Student: The target is a CesT family type III secretion system chaperone from Arsenophonus: MRDEFAAQLTLLYENIGLQLPINFNQIDFSIRVDGKFSVRLIEYPVGRLVLCTVLQTISQEKILELMKFNLINHQMHQPVLAISDDKQLVIWQGFTDMVFSEKNLIGRFDEFVQFSELMLEIIA

The starting binder is a nanobody, numbered sequentially rather than by an antibody scheme: EVQLVESGGGLVQPGRSLTLSCAASGFTFRYAEMGWYRQAPGKQRELVAAIHDTDTDYADSVKGRFTISRDNAKNSIYLQMNSLRPEDTALYYCAAFDPFSVKRYWGQGTQVTVSS

In silico complex, binder last:
Amino acid sequence: MRDEFAAQLTLLYENIGLQLPINFNQIDFSIRVDGKFSVRLIEYPVGRLVLCTVLQTISQEKILELMKFNLINHQMHQPVLAISDDKQLVIWQGFTDMVFSEKNLIGRFDEFVQFSELMLEIIA
Amino acid sequence: EVQLVESGGGLVQPGRSLTLSCAASGFTFRYAEMGWYRQAPGKQRELVAAIHDTDTDYADSVKGRFTISRDNAKNSIYLQMNSLRPEDTALYYCAAFDPFSVKRYWGQGTQVTVSS
């Protein structure tokens, strides 16, 4: 299971032209997007990749507005919006329900980034 | 305040057994993934064992010798280490990933030294 996470991590870093950190056994990995936010690459549970962006704290009113994005939609693999215990907006996506290929993983990462950019614009 | 407090480390002879304990507080323990990591001198920290709910995973080097367990009533995890080898010598850390805060927490570590 850990081997699959390591393979996915390597694939993502190589595809976007970044060097995988020398300390490959580190648990906390992230990719900075345009200086705006970081996409965390979380192993949770062990062996499973989760993409996660943690943004700023937001008001209760804004939370209600944003929950509309979690409604039923035809888009496959849309990231989930959530609120952490620290009241920060969290955007996350797992990969437990697909056959991984280089194209699928990279595509999902790109879509996750685009969605995260949209959320950041909405809460600005 | 989150706290993870390891105990049970020590000096033991090869082939002997040792049990590590980790008491946790300050987060919702039941939903966290808990684990043991270790770091030997001059080496990187590595996963030893993890438990999420009832699902366990182990590093290949410890399979069949080490067993992780969880007691939600005591907010604790344990690591039973049997057939200890000199290469198991390391500082052992309790770790938690709390999905509700999206944070990973670390204990201070407990030293295990396996030497004749």

Where do they meet?

Tutor: The site includes the target's strand residues Arg40, Ile42, Tyr44 and Pro45, loop residues Ile27, Val46, Asp85 and Asp86, and Arg2 in a helix. The nanobody uses its three binding loops, CDR1 to CDR3, and part of its framework. None of these binders has been made or tested, so structures and outcomes alike are predictions.

Student: In CDR2, Tyr58 hydrogen-bonds through its backbone to the target's Arg2. Is Tyr58Trp favourable or unfavourable for binding?

Tutor: Neither; it is predicted to be neutral. Tryptophan makes no lasting target contact, which suggests that the lost bond matters little. The template, meaning the best design so far and the basis of each new variant, stays unchanged.

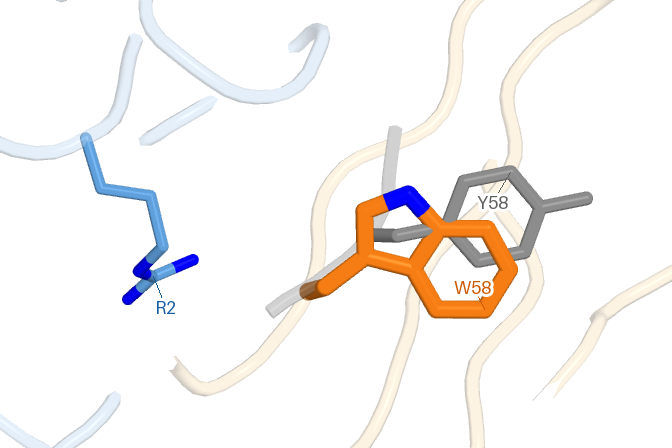
Tyr58Trp beside the target's Arg2, with the old side chain gray, the new one orange and the target residue blue. Throughout, dashed lines are the polar contacts of just the one model drawn; the discussion ignores those that don't recur across predictions.

Student: Phe97 in CDR3 rests against the target's Ile42 and Tyr44. In which direction does Phe97Leu push binding?

Tutor: Steeply downward, in the prediction. No reliable bound arrangement emerges, so there are no new contacts to read. Leucine is also hydrophobic, so the size or flat face of the ring probably matters.

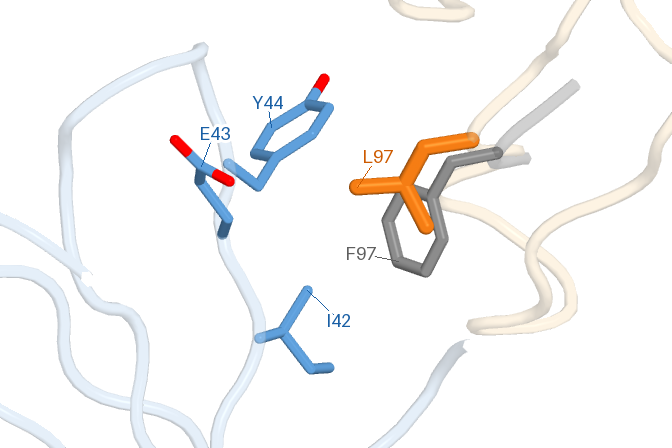
Phe97Leu with the target's Ile42, Glu43 and Tyr44.

Student: Lys103 in CDR3 forms a salt bridge with the target's Asp86. What does Lys103Tyr do to complex formation?

Tutor: It is predicted to leave it about the same. Tyrosine finds no steady partner. Elsewhere, the binder's Arg45 and Arg104 gain hydrogen bonds to the target backbone at Phe24 and Glu43 respectively, while the binder's Val102 leaves the target's Val54. The salt bridge looks dispensable.

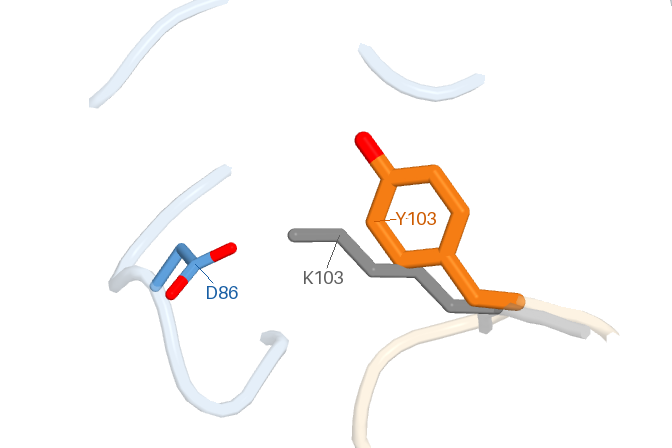
Lys103Tyr with the target's Asp86.

Student: Pro99 in CDR3 lies against the target's Tyr44. Is Pro99Val an upgrade over the template?

Tutor: Yes, a predicted upgrade, and it becomes the template. Valine still touches Tyr44. The binder's Arg45 and Arg104 gain the same bonds as in the previous variant, while its Tyr31, Glu33 and Val102 lose, respectively, a backbone bond to the target's Tyr44, packing with Val46 and packing with Val54. Since those gains also accompany a neutral mutation, they hardly explain this result. Perhaps removing proline's backbone constraint lets the loop settle while keeping a compact hydrophobic contact.

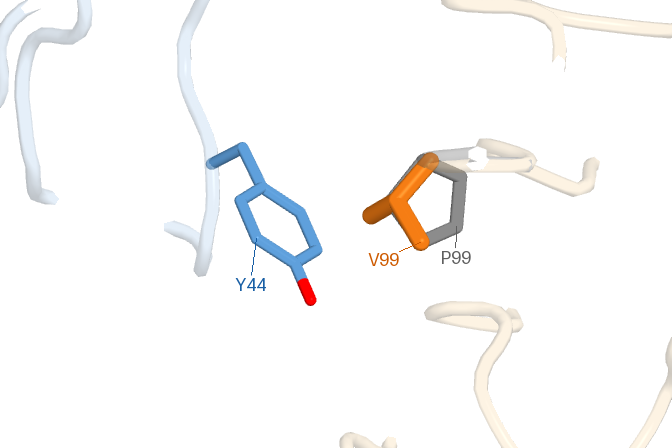
Pro99Val with the target's Tyr44.

Student: His52 in CDR2 touches the target's Tyr44 and Pro45 and hydrogen-bonds to that tyrosine. Is His52Tyr favourable or unfavourable?

Tutor: Unfavourable, as modelled. The new ring touches both residues but lacks the hydrogen bond, and the backbone bond between the binder's Arg45 and the target's Phe24 also goes. Tyrosine may be too bulky to pack well enough to repay what is lost.

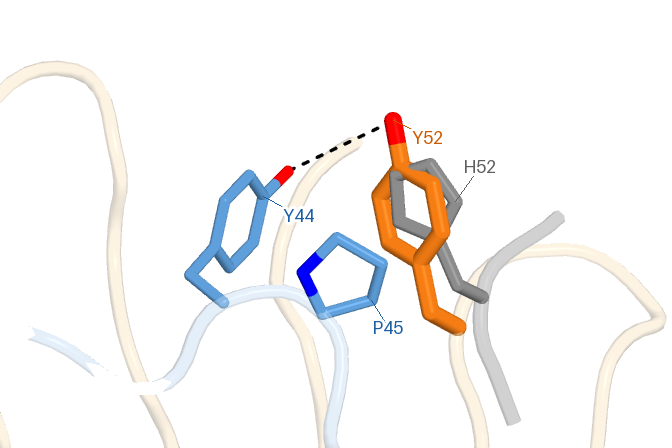
His52Tyr with the target's Tyr44 and Pro45.

Student: Arg104 in CDR3 leans on the target's Ile27, forms a salt bridge with its Asp28 and hydrogen-bonds to its Glu43 backbone. Which way does Arg104Lys push binding?

Tutor: Predicted binding goes down. Lysine keeps only the Ile27 contact, and the binder's Arg45 loses its backbone bond. The charge is unchanged, so arginine's longer reach and broad, hydrogen-bonding tip are the likely difference.

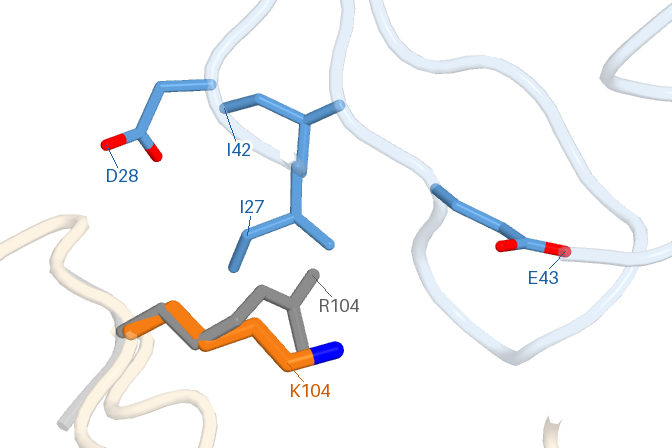
Arg104Lys with the target's Ile27, Asp28, Ile42 and Glu43.

Student: Glu33 in CDR1 sits against the target's Tyr44 and Pro45 and hydrogen-bonds to its Val46 backbone. How does Glu33Ile affect complex formation?

Tutor: Complex formation is predicted to be strongly disfavoured, and the nanobody cannot be placed with confidence. Isoleucine's side chain cannot accept a hydrogen bond, so the mutation plausibly removes a polar anchor. Its branched shape may also fit poorly.

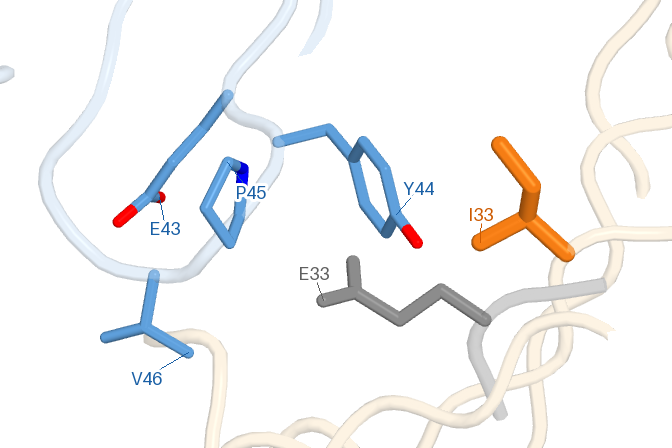
Glu33Ile with the target's Glu43, Tyr44, Pro45 and Val46.

Student: Val102 in CDR3 contacts the target's Val90, and its backbone bonds to the target's Arg40. Is Val102Ile an upgrade?

Tutor: No, it is modelled as a sideways move, so valine stays. Isoleucine keeps both interactions and also reaches the target's Cys52. There seems to be room for an extra carbon, but little reward for it.

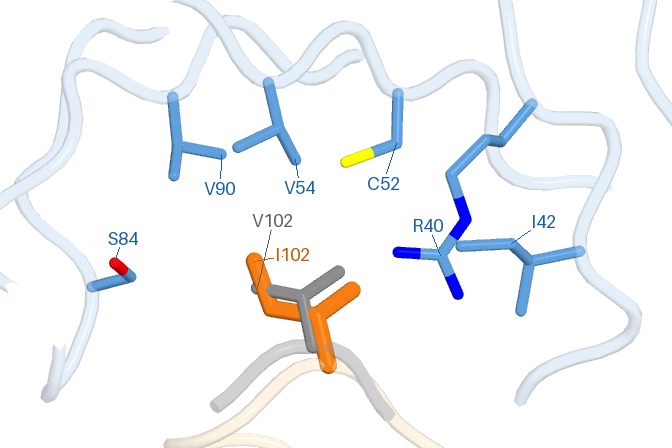
Val102Ile with target residues including Arg40, Cys52 and Val90.

Student: In this template, Tyr31 of CDR1 only grazes the target's Tyr44. Does Tyr31Ser help or hurt binding?

Tutor: Neither, according to the prediction. Serine is just as marginal. The binder's Tyr37 and Gln44 gain contacts with the target's Ile27 and Asn23 respectively, while the binder's Arg45 loses its backbone bond. The ring at position 31 apparently contributes little.

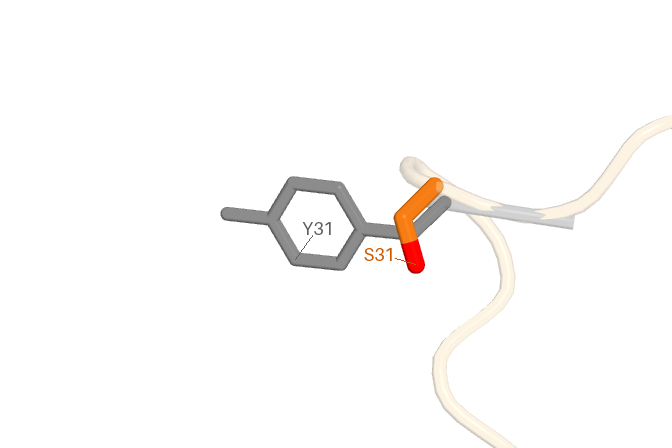
Tyr31Ser, with no target residue close enough to be drawn.

Student: Back to the binder's Phe97, against the target's Ile42 and Tyr44. Where does Phe97Asn send binding?

Tutor: Far downward, by prediction, with no dependable picture of the complex. A small polar amide is presumably a poor cover for the hydrophobic surface those two residues offer.

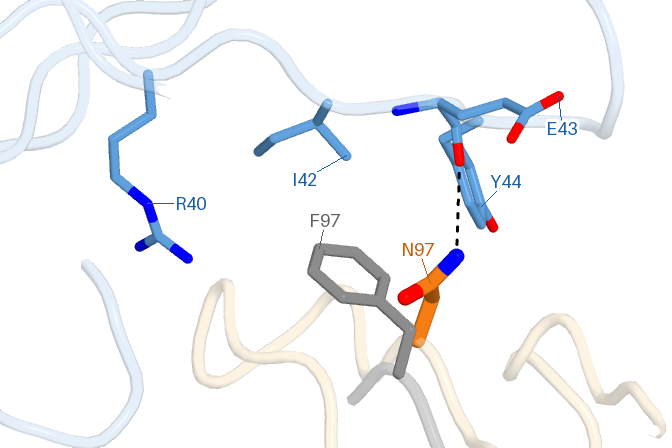
Phe97Asn with the target's Arg40, Ile42, Glu43 and Tyr44.

Student: The template's Val99 touches the target's Tyr44. What is the outlook for complex formation with Val99Phe?

Tutor: It is predicted to be heavily disfavoured, and no convincing bound structure appears. Proline and valine are both accommodated, so phenylalanine is probably too large. An aromatic neighbour on the target does not guarantee room for another ring.

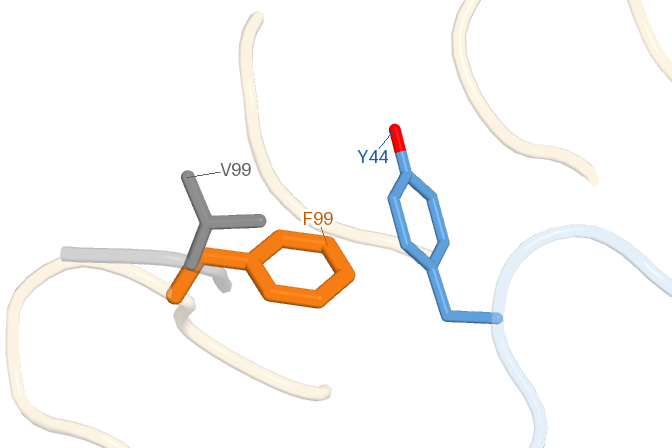
Val99Phe with the target's Tyr44.

Student: Is Tyr31Asn an upgrade, at the CDR1 position that just brushes the target's Tyr44?

Tutor: No, computed binding is about level. Asparagine also skims Tyr44. The binder's Tyr37 gains contact with the target's Ile27, and the backbone bond from the binder's Arg45 disappears. Together with serine, this suggests a tolerant position at the rim.

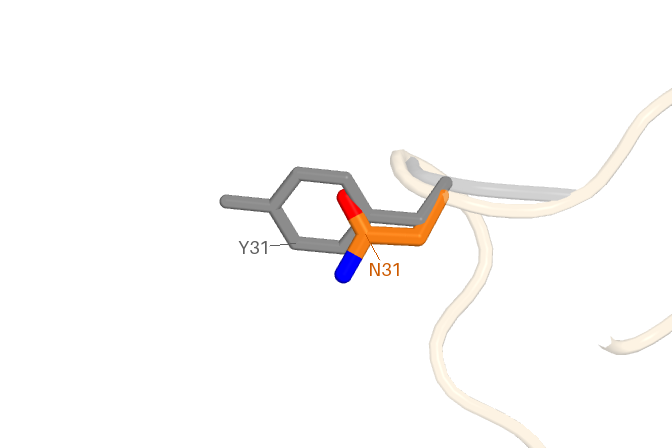
Tyr31Asn, with no target residue near enough to show.

Student: Lys103 in the current template makes only glancing contact with the target's Arg40 and Asp86. Is Lys103His favourable or unfavourable?

Tutor: It looks neutral in the prediction. Histidine scarcely reaches Arg40. As with tyrosine, giving up lysine's positive charge seems to cost little here.

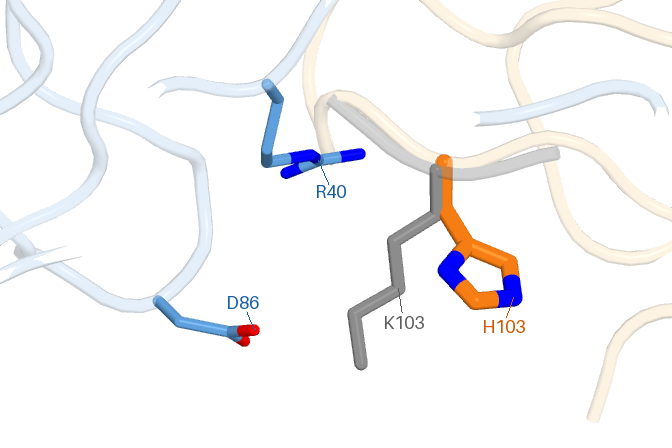
Lys103His with the target's Arg40 and Asp86.

Student: Thr28 in CDR1 has no persistent contact with the target. In which direction does Thr28Asn move binding?

Tutor: Nowhere; predicted binding stays put. Asparagine has no partner either, so this exchange of small polar residues probably falls outside the interface.

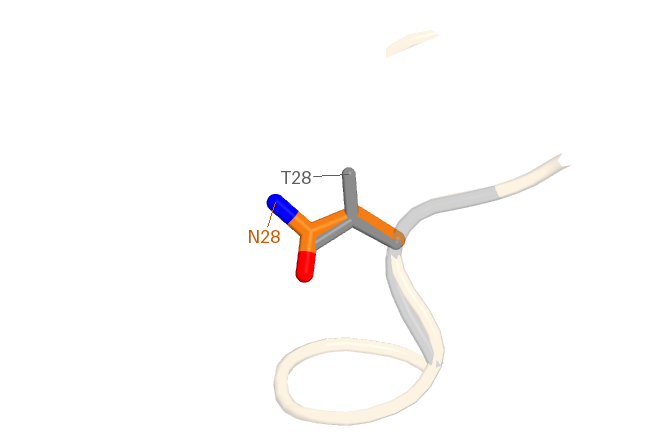
Thr28Asn, with no target residue within drawing range.

Student: The binder's Phe97 still lies on the target's Ile42 and Tyr44. What does Phe97Leu do to complex formation now that the template carries Val99?

Tutor: Complex formation is again predicted to be strongly disfavoured, with no trustworthy placement. The apparent need for the ring holds with either proline or valine at position 99.

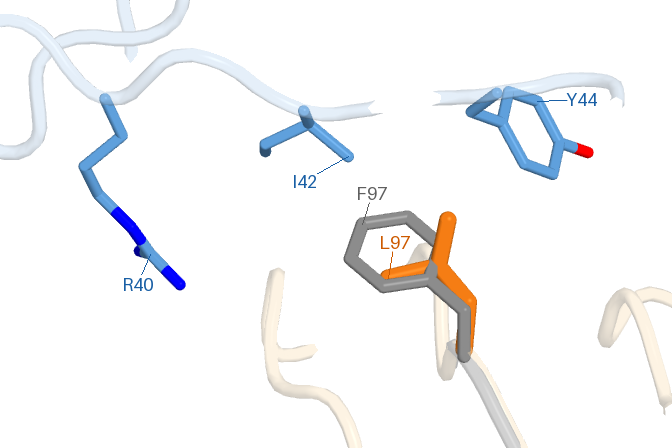
Phe97Leu with the target's Arg40, Ile42 and Tyr44.

Student: The binder's His52 has its hydrogen bond to the target's Tyr44 and its packing with Tyr44 and Pro45. Is His52Leu an upgrade?

Tutor: Yes, it is predicted to be one, and it joins Pro99Val in the template. Leucine touches both residues without the hydrogen bond, and the binder's Arg45 loses its backbone bond. His52Tyr shows the same losses with the opposite outcome, so the contacts alone cannot explain the difference. A compact, nonpolar side chain may simply fit these two target rings better.

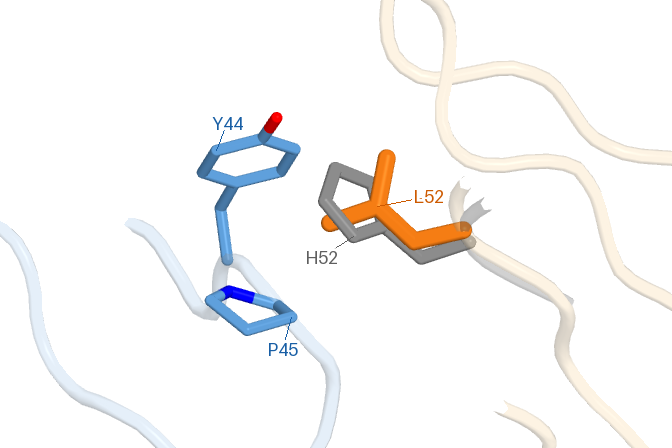
His52Leu with the target's Tyr44 and Pro45.

Student: Asp57 in CDR2 touches the target's Val46. Is Asp57Trp favourable or unfavourable for binding?

Tutor: Favourable, as computed, and it enters the template. Tryptophan keeps the Val46 contact and extends to the target's Arg2, while the binder's Ala50 loses touch with Val46. The broad ring probably suits valine better than a carboxylate does, and it can also lie along an arginine side chain.

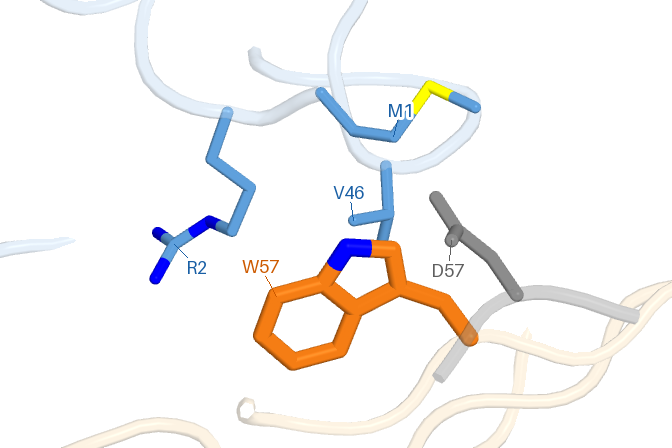
Asp57Trp with the target's Met1, Arg2 and Val46.

Student: The template's Leu52 rests on the target's Tyr44 and Pro45. Which way does Leu52Asp push binding?

Tutor: Downward, in the prediction, so leucine stays. Aspartate holds no steady contact with the target. Short and charged, it likely prefers water to this largely nonpolar patch.

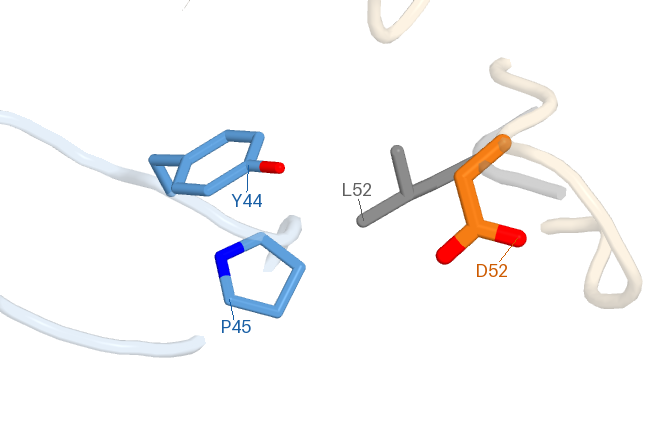
Leu52Asp with the target's Tyr44 and Pro45.

Student: Which design comes out best overall?

Tutor: The one carrying His52Leu, Asp57Trp and Pro99Val. It is predicted to bind far better than the starting nanobody, although confidence in its modelled interface is moderate. Its sequence is: EVQLVESGGGLVQPGRSLTLSCAASGFTFRYAEMGWYRQAPGKQRELVAAILDTDTWYADSVKGRFTISRDNAKNSIYLQMNSLRPEDTALYYCAAFDVFSVKRYWGQGTQVTVSS

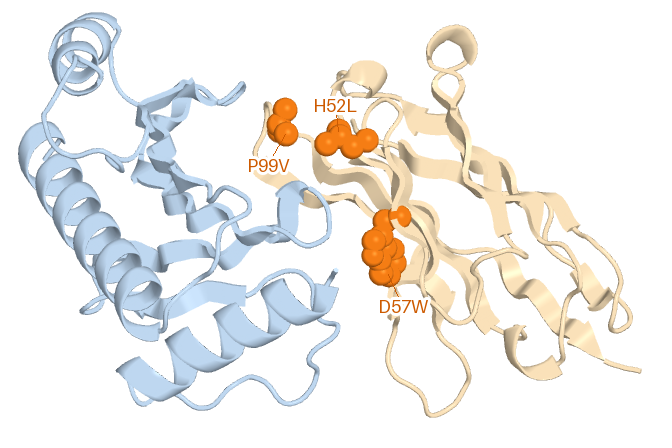
The final complex, with the target pale blue, the binder pale orange and the side chains that differ from the start as orange spheres.

Student: So what does this target want from a binder?

Tutor: The predictions favour close, well-sized packing around the target's Ile42, Tyr44, Pro45 and Val46. On the binder, that means phenylalanine at 97, a compact valine at 99, leucine at 52, and glutamate at 33 to hydrogen-bond to the target backbone. Tryptophan at 57 extends the packing to the target's Arg2.

Arginine is preferred to lysine at binder position 104, though in the final model it retains only its packing against the target's Ile27, alongside the binder's Tyr37 and Trp106. The binder's Phe100 and Val102 add backbone hydrogen bonds to the target's Asp85 and Arg40. Binder positions 28, 31, 58, 102 and 103 tolerate the mutations tried without clear gain.

The predictions argue most strongly against losing the binder's ring at 97, replacing its Glu33 with isoleucine, or putting a bulky ring at 99. They also disfavour tyrosine or aspartate at 52, where a medium-sized nonpolar side chain does best.